# Minibinder variants against a BACON domain-containing protein

Target, a BACON domain-containing protein from Bacteroides: MKYIILIFLLAIVSCNDAEDDEIYINDFPHRISEPPLLDNKGDTAFIIMTPAEGWRLHAAGTVVNKDSIALNVKMTHTFLLEEDWFSIKKEQEDSVMTVIVDENTSGDIREIILWLSYIGSSMSTYTIKQNP

Starting binder: SAEENALTLAHIKLNLQNMIKILRKYREAIAEAKDGGVKKRLKKEYKDIKKLFASLLVEARETFEELKTDDGGDIEELFVQVKEEIAQ

Computed backbone of the complex, before any changes:
């Protein structure tokens, strides 16, 4: 969908204690593996996030049967979500985010949406889908 | 299609809800920061995020108006709330 809202923020790093009239873009190379498409009978996915440290979870939500739910999460570097039908865990030092989902009995595709950033990068969404 | 429209509306609703949460978390982090450098960085990030969300709110409103039927009242309330949160 061309009109999906993506949250992007260009990070500009200012100097510490010394005055610097240049704008630093302190955006180190980072990668997250392509979002998986999870099986309807339940699944476990291992999502590679490199470097391991520096990722922050800002917000999370789900969409089930075209109904959205904003989850209560802390803005953190260690991800731990335990929800009715899924769990997500990532230790700060671990390059692997583990996603476990239960069987999908809703009759529709289910989505988990994470608002993520890496040090100095803009915030973006990461959408994990589960087949009906 | 009607199915695609409903999904887009669900995404708009979620984005608006999370914009509110993110703005509130930034204000809390700024209030709690003890180090002056950290506080300054958070204030700059907050200012930049408010500008981003204000721009995204315009686009979301346009899409909402194109796709809504009669039952968008809860999403309308969220638009009002996000505008209030951005103003802080």
């Amino acid at each position: 969908m061309k009109y999906i809202i993506l949250i992007f923020l260009l990070a500009i790093v200012s100097c510490n204690d010394a005055e610097d009239d240049e704008i630093y873009i302190n955006d180190f190379p980072h990668r997250i593996s392509e979002p998986p498409l999870l099986d309807n009978k339940g699944d476990t996915a291992f999502i590679i996030m490199t470097p391991a440290e520096g990722w922050r979870l800002h917000a999370a939500g789900t969409v089930v049967n075209k109904d959205s739910i904003a989850l209560n999460v802390k803005m953190t570097h260690t991800f731990l979500l335990e929800e009715d039908w899924f769990s997500i865990k990532k230790e700060q030092e671990d390059s692997v985010m583990t996603v476990i989902v239960d069987e999908n009995t809703s009759g529709d595709i289910r989505e988990i949406i994470l608002w993520l950033s890496y040090i100095g990068s803009s915030m973006s969404t990461y959408t994990i889908k589960q087949n009906p | 299609s009607a199915e695609e429209n409903a999904l887009t509306l669900a995404h708009i609703k979620l984005n608006l809800q999370n914009m509110i949460k993110i703005l509130r978390k930034y204000r809390e982090a700024i209030a709690e920061a003890k180090d002056g450098g950290v506080k300054k960085r958070l204030k700059k990030e907050y200012k930049d995020i408010k500008k981003l969300f204000a721009s995204l709110l315009v686009e979301a409103r346009e899409t909402f108006e194109e796709l809504k039927t009669d039952d968008g009242g809860d999403i309308e309330e969220l638009f009002v709330q996000v505008k209030e949160e951005i103003a802080q």

All structures and binding effects described here, however plausible, were computed rather than measured.

1. E45R replaced Glu45, on the binder's second helix, which only grazed target Arg56. The variant was predicted to bind far less strongly than the starting design and was dropped. It could not be placed reliably on the target. Putting a positive charge near Arg56 may have turned an attraction into a repulsion.

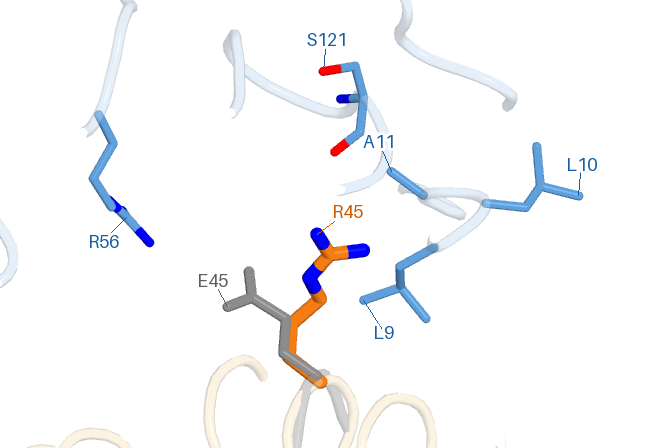
E45R laid onto the earlier pose, with the old side chain in gray, the new one in orange and target residues, including Arg56 and Ser121, in blue. These views use one predicted model apiece and draw its polar contacts as dashes; a bond that most other predictions lack is treated as absent in the text.

2. E62A shortened Glu62, a second-helix residue with no lasting target contact. The predicted effect was beneficial, and the variant became the best design so far. Ala62 made no lasting contact either, but binder Thr63 now packed against target Tyr3, and binder Glu66 hydrogen-bonded to it. The benefit may therefore have been indirect.

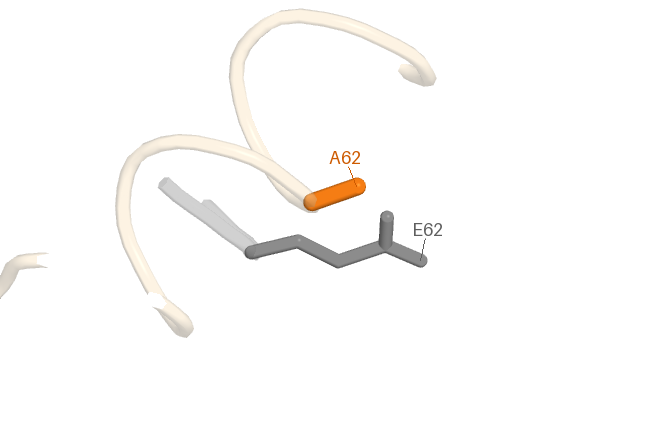
E62A, with no target residue near enough to be drawn.

3. E3Y+K13Q changed two residues on the binder's first helix: Glu3 formed a salt bridge with target Lys66, and Lys13 brushed target Ser68. Against the best design so far, the effect was a large reduction in predicted binding, and both edits were dropped. No dependable bound arrangement emerged. Loss of the salt bridge was a plausible cause, although neither edit was tested alone.

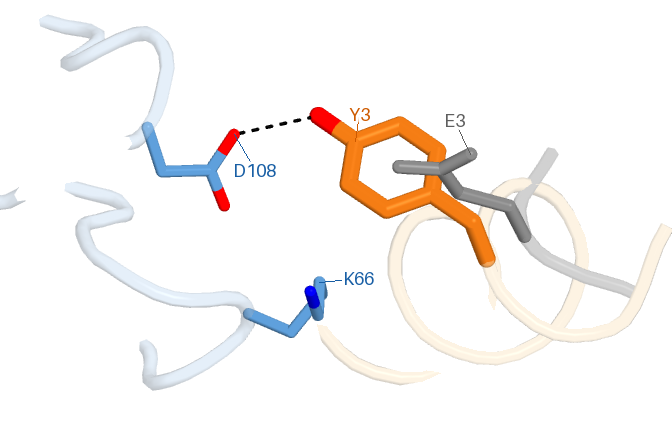
E3Y beside target Lys66 and Asp108.

4. A10H enlarged Ala10, which sat on the first helix against target Lys66 and made a backbone hydrogen bond to target Ser68. With this edit, modelled affinity fell sharply, so alanine stayed. The binder's placement became uncertain, probably because a ring could not fit where the helix ran so close to the target.

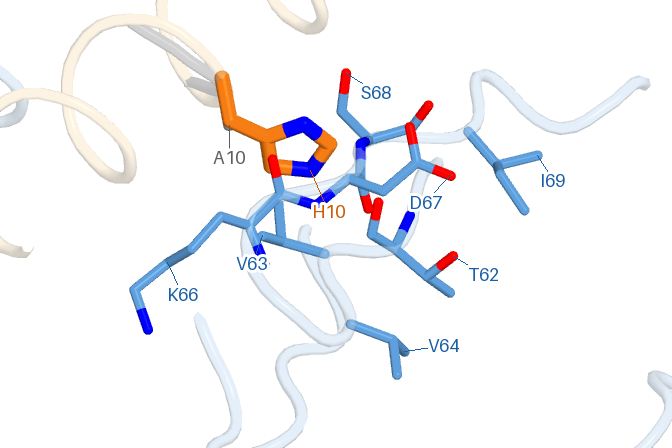
A10H overlaid on the earlier pose, near target Val63, Lys66, Asp67 and Ser68.

5. N15W replaced Asn15, a first-helix residue resting on target Trp115. Once it was in the sequence, predicted affinity was higher, and the edit was carried forward with E62A. Trp15 packed against target Trp115 and Thr125. The binder shifted, its Asn18 gaining a hydrogen bond to the backbone of target Ala60 while its Thr63 and Glu66 left target Tyr3. An aromatic ring probably covered this part of the target's strands better than the small amide had.

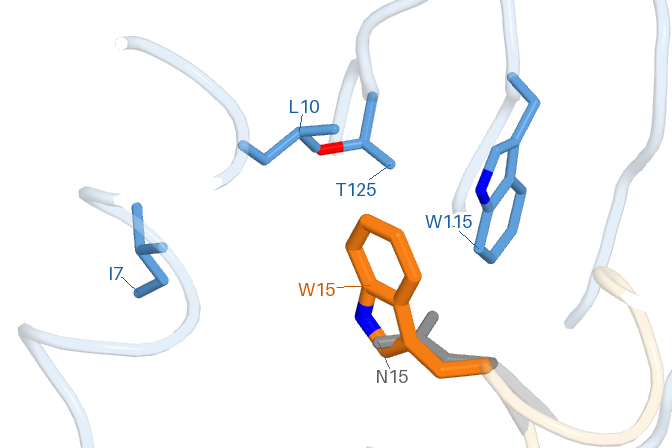
N15W with target Ile7, Leu10, Trp115 and Thr125.

6. I22V trimmed Ile22, which packed from the first helix against target His58, Ala59, Trp115 and Met123. The variant was computed to bind much more weakly than the best design so far and was set aside. Val22 reached only His58 and Trp115. Binder Leu14, Asn18 and Tyr26 lost their respective contacts with target Trp115, Ala60 and His58, although binder Lys21 now met target Leu71 and binder Phe53 met Trp115. Isoleucine's extra carbon appeared to fill this patch and help seat the helix.

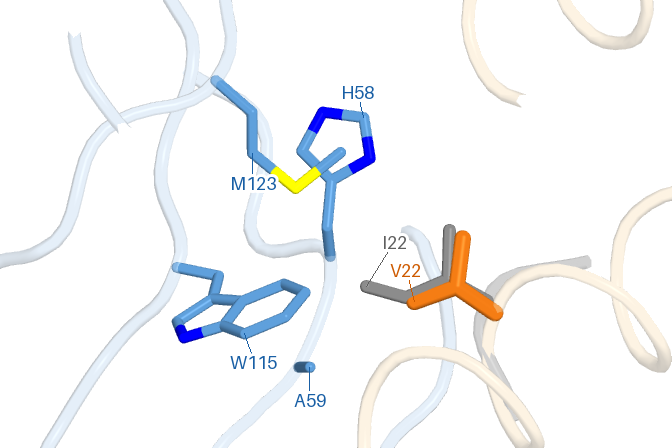
I22V among target His58, Ala59, Trp115 and Met123.

7. N5D+A10Q altered the first helix at Asn5, which had no stable target contact, and Ala10, which lay against target Lys66 and Ser68. The computed verdict was strongly detrimental, and neither edit was kept. The complex was too uncertain to show new contacts. Crowding at binder position 10 would agree with trial 4, but this pair could not separate that from an effect of Asp5.

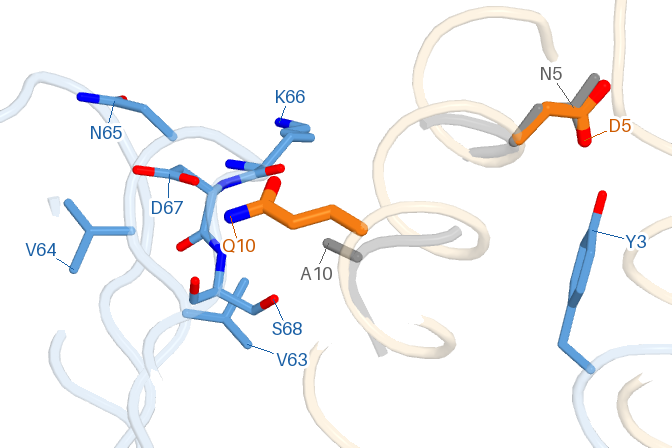
N5D+A10Q laid onto the earlier pose, with target Tyr3, Val63, Lys66 and Ser68.

8. L67Q put a polar side chain in place of Leu67, a second-helix residue without a steady partner on the target. Its predicted effect on binding was about neutral, and the best design so far stood. The binder shifted: Gln67 skimmed target Tyr3, and binder Trp15 and Leu56 reached target Ile7 and Leu10, respectively. These contacts apparently added little.

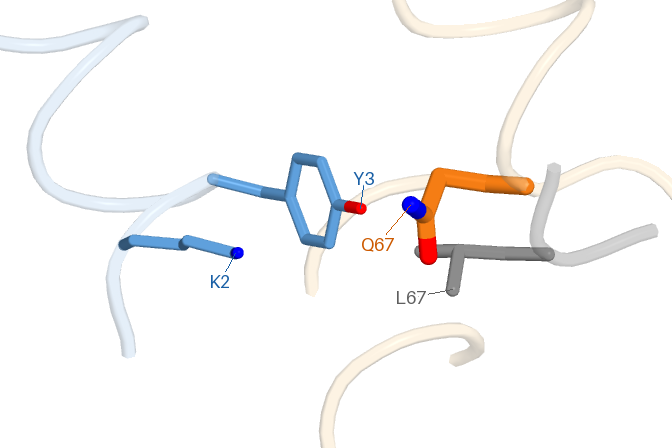
L67Q near target Lys2 and Tyr3.

9. W15H+L67V replaced binder Trp15, which lay on target Trp115 and Thr125, and binder Leu67, which had no lasting contact. The modified binder's expected affinity rose, and both edits were carried forward. His15 kept the contact with Trp115 and touched target Leu6 in place of Thr125, while Val67 found no steady partner. A smaller ring may have fitted better beside Trp115, but neither edit could be credited alone.

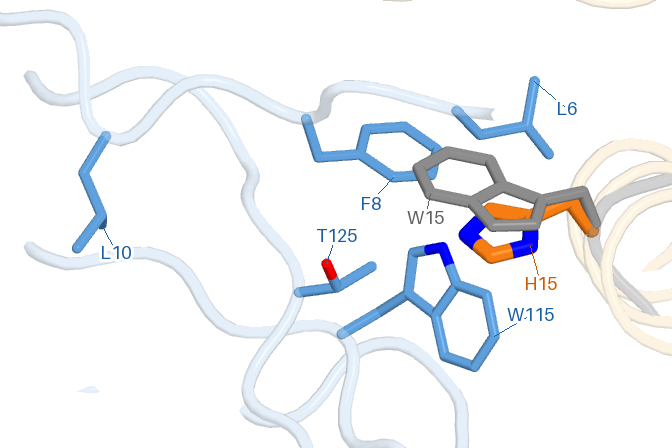
W15H with target Leu6, Phe8, Leu10, Trp115 and Thr125.

10. D48E lengthened Asp48, on the second helix and without a persistent target contact. With the edit in place, modelled affinity was essentially unchanged, and aspartate was retained. Glu48 also lacked a partner, and binder Leu56 lost contact with target Phe8. Keeping the same charge outside the interface presumably changed little.

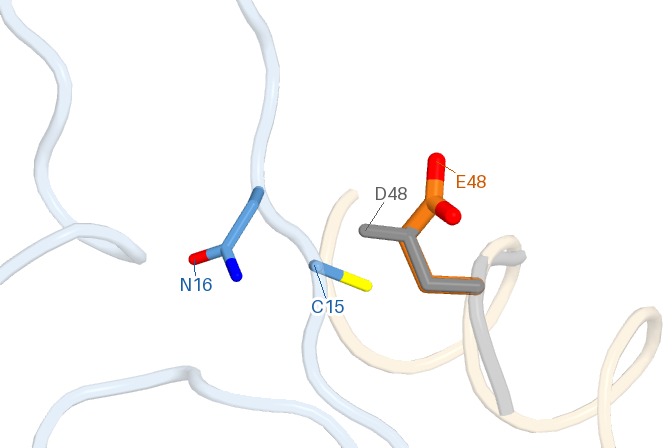
D48E with target Cys15 and Asn16.

11. I49A cut back Ile49, which leaned from the second helix onto target Met123. The variant was predicted to bind about as strongly as the best design so far and was not adopted. Ala49 hardly reached Met123. Binder Met19, Phe53 and Leu56 gained contact with target Trp115 as binder Leu14 lost it, and the hydrogen bonds from binder Asn18 and Tyr26 to target Ala60 and Arg56 disappeared. The new hydrophobic packing may have offset the losses.

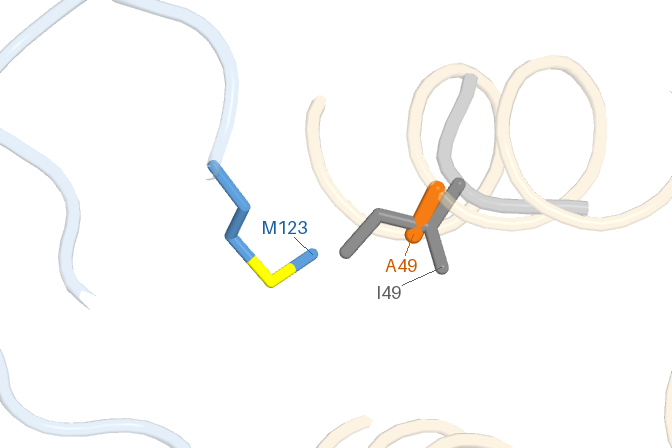
I49A beside target Met123.

12. A10Q, now alone, replaced the binder alanine lying against target Lys66 and Ser68. It was predicted to be highly detrimental and was dropped. No reliable complex was obtained. Glutamine thus did not need N5D to have this effect, which supported the idea that the site lacked room.

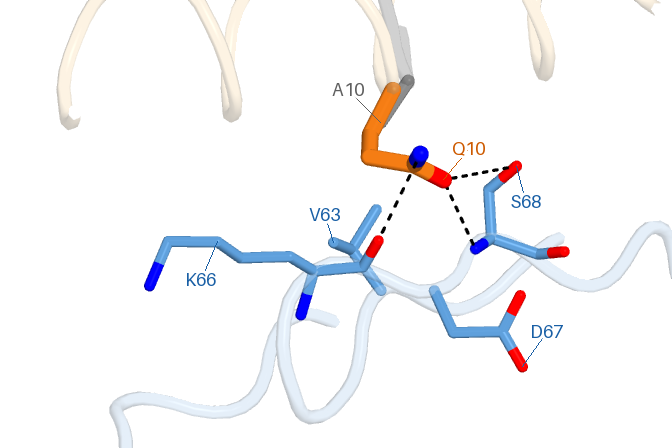
A10Q with target Val63, Lys66, Asp67 and Ser68.

13. K25M+Y26R changed neighbours on the first helix. Lys25 hydrogen-bonded to the backbone of target His58 and Val73, while Tyr26 hydrogen-bonded to target Arg56 and lay against target His58 and Met75. Relative to the best design so far, computed binding was reduced, and the pair was discarded. Met25 touched target Lys74 but lacked lysine's hydrogen bonds. Arg26 hydrogen-bonded to His58 but sat near the positive Arg56, and binder Asn18 lost its bond to target Ala60. Lost hydrogen bonds, charge repulsion or both could have been responsible.

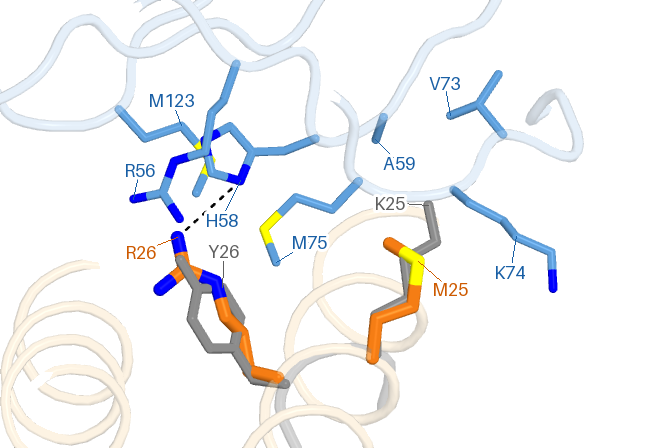
K25M+Y26R with target Arg56, His58, Val73, Lys74 and Met75.

14. A10E introduced an acid at binder Ala10, next to target Lys66 and Ser68. Through this edit, predicted affinity fell steeply, and alanine again stayed. The variant had no trustworthy placement. Although glutamate could in principle pair with Lys66, it fared like histidine and glutamine, suggesting that size mattered more than charge here.

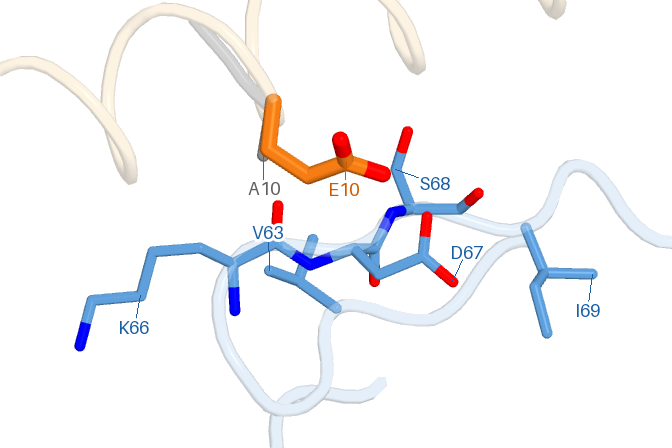
A10E superimposed on the earlier pose, near target Val63, Lys66, Ser68 and Ile69.

15. N18Y replaced Asn18, a first-helix residue that packed against target Ala59 and Trp115 and hydrogen-bonded to the backbone of target Ala60. Once tyrosine was present, expected affinity was far lower, and the edit was rejected. The bound position could not be established. The ring was probably too bulky for this spot and unable to reproduce the amide's hydrogen bond.

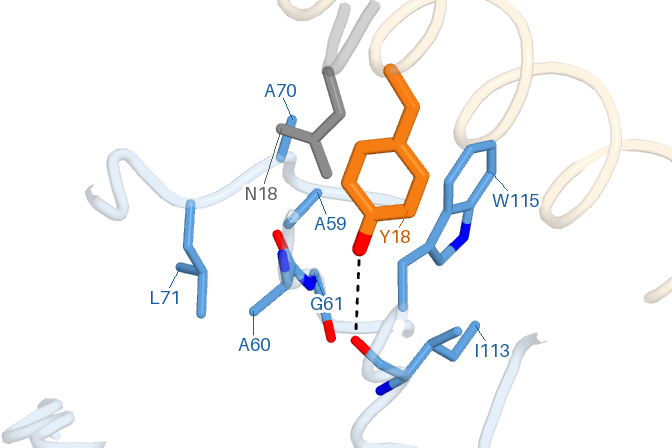
N18Y laid onto the earlier pose, with target Ala59, Ala60, Ala70 and Trp115.

16. E4Q removed the charge of Glu4, a first-helix residue with no consistent target contact. The variant was predicted to bind less strongly than the best design so far and was not kept. Gln4 found no partner either, and the distant binder Leu56 came off target Phe8. The contacts offered no clear explanation.

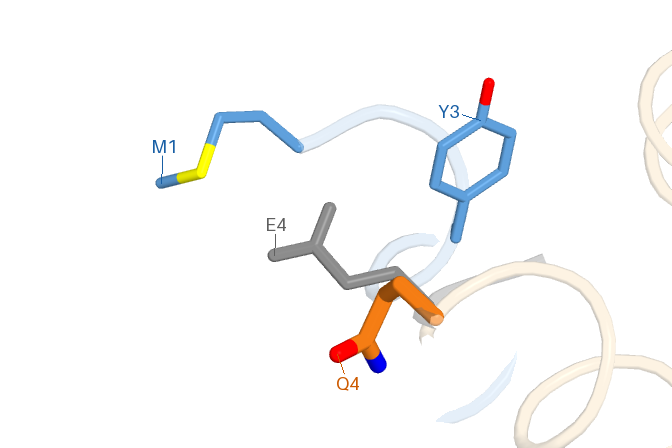
E4Q with target Met1 and Tyr3.

The best design overall came from trial 9. It differed from the start by N15H+E62A+L67V and was predicted to bind far more strongly.

Final binder: SAEENALTLAHIKLHLQNMIKILRKYREAIAEAKDGGVKKRLKKEYKDIKKLFASLLVEARATFEEVKTDDGGDIEELFVQVKEEIAQ

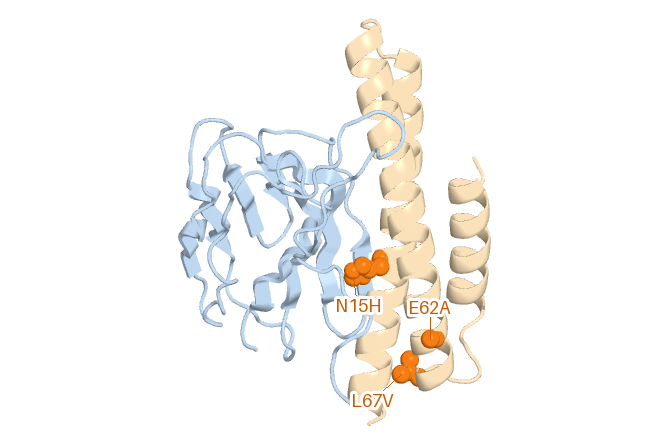
The final complex, with the target in pale blue, the binder in pale orange and the side chains that differ from the start as orange spheres.

Against this target, the predictions favored a binder whose first helix lay on the strands around target Trp115. Binder Leu14 and Ile22 supplied the central hydrophobic packing, with the full bulk of isoleucine preferred to valine at 22. Binder position 10 called for a side chain as small as alanine, and position 18 for a compact amide able to bond to the target backbone. Position 15 suited an aromatic ring, histidine in the best design.

Polar contacts surrounded this core. Binder Glu3 and Glu45 paired with target Lys66 and Arg56, and binder His11 and Lys21 hydrogen-bonded to target Glu111 and Asn72. Binder Lys25 bonded to the target backbone, and binder Tyr26 to target Arg56. The second helix added packing on target Met123 and Phe8 and tolerated edits at binder positions 48, 49, 62 and 67. The predictions favored keeping the polar contacts and avoiding bulk at binder positions 10 and 18, a shorter side chain at 22, and positive charge near target Arg56.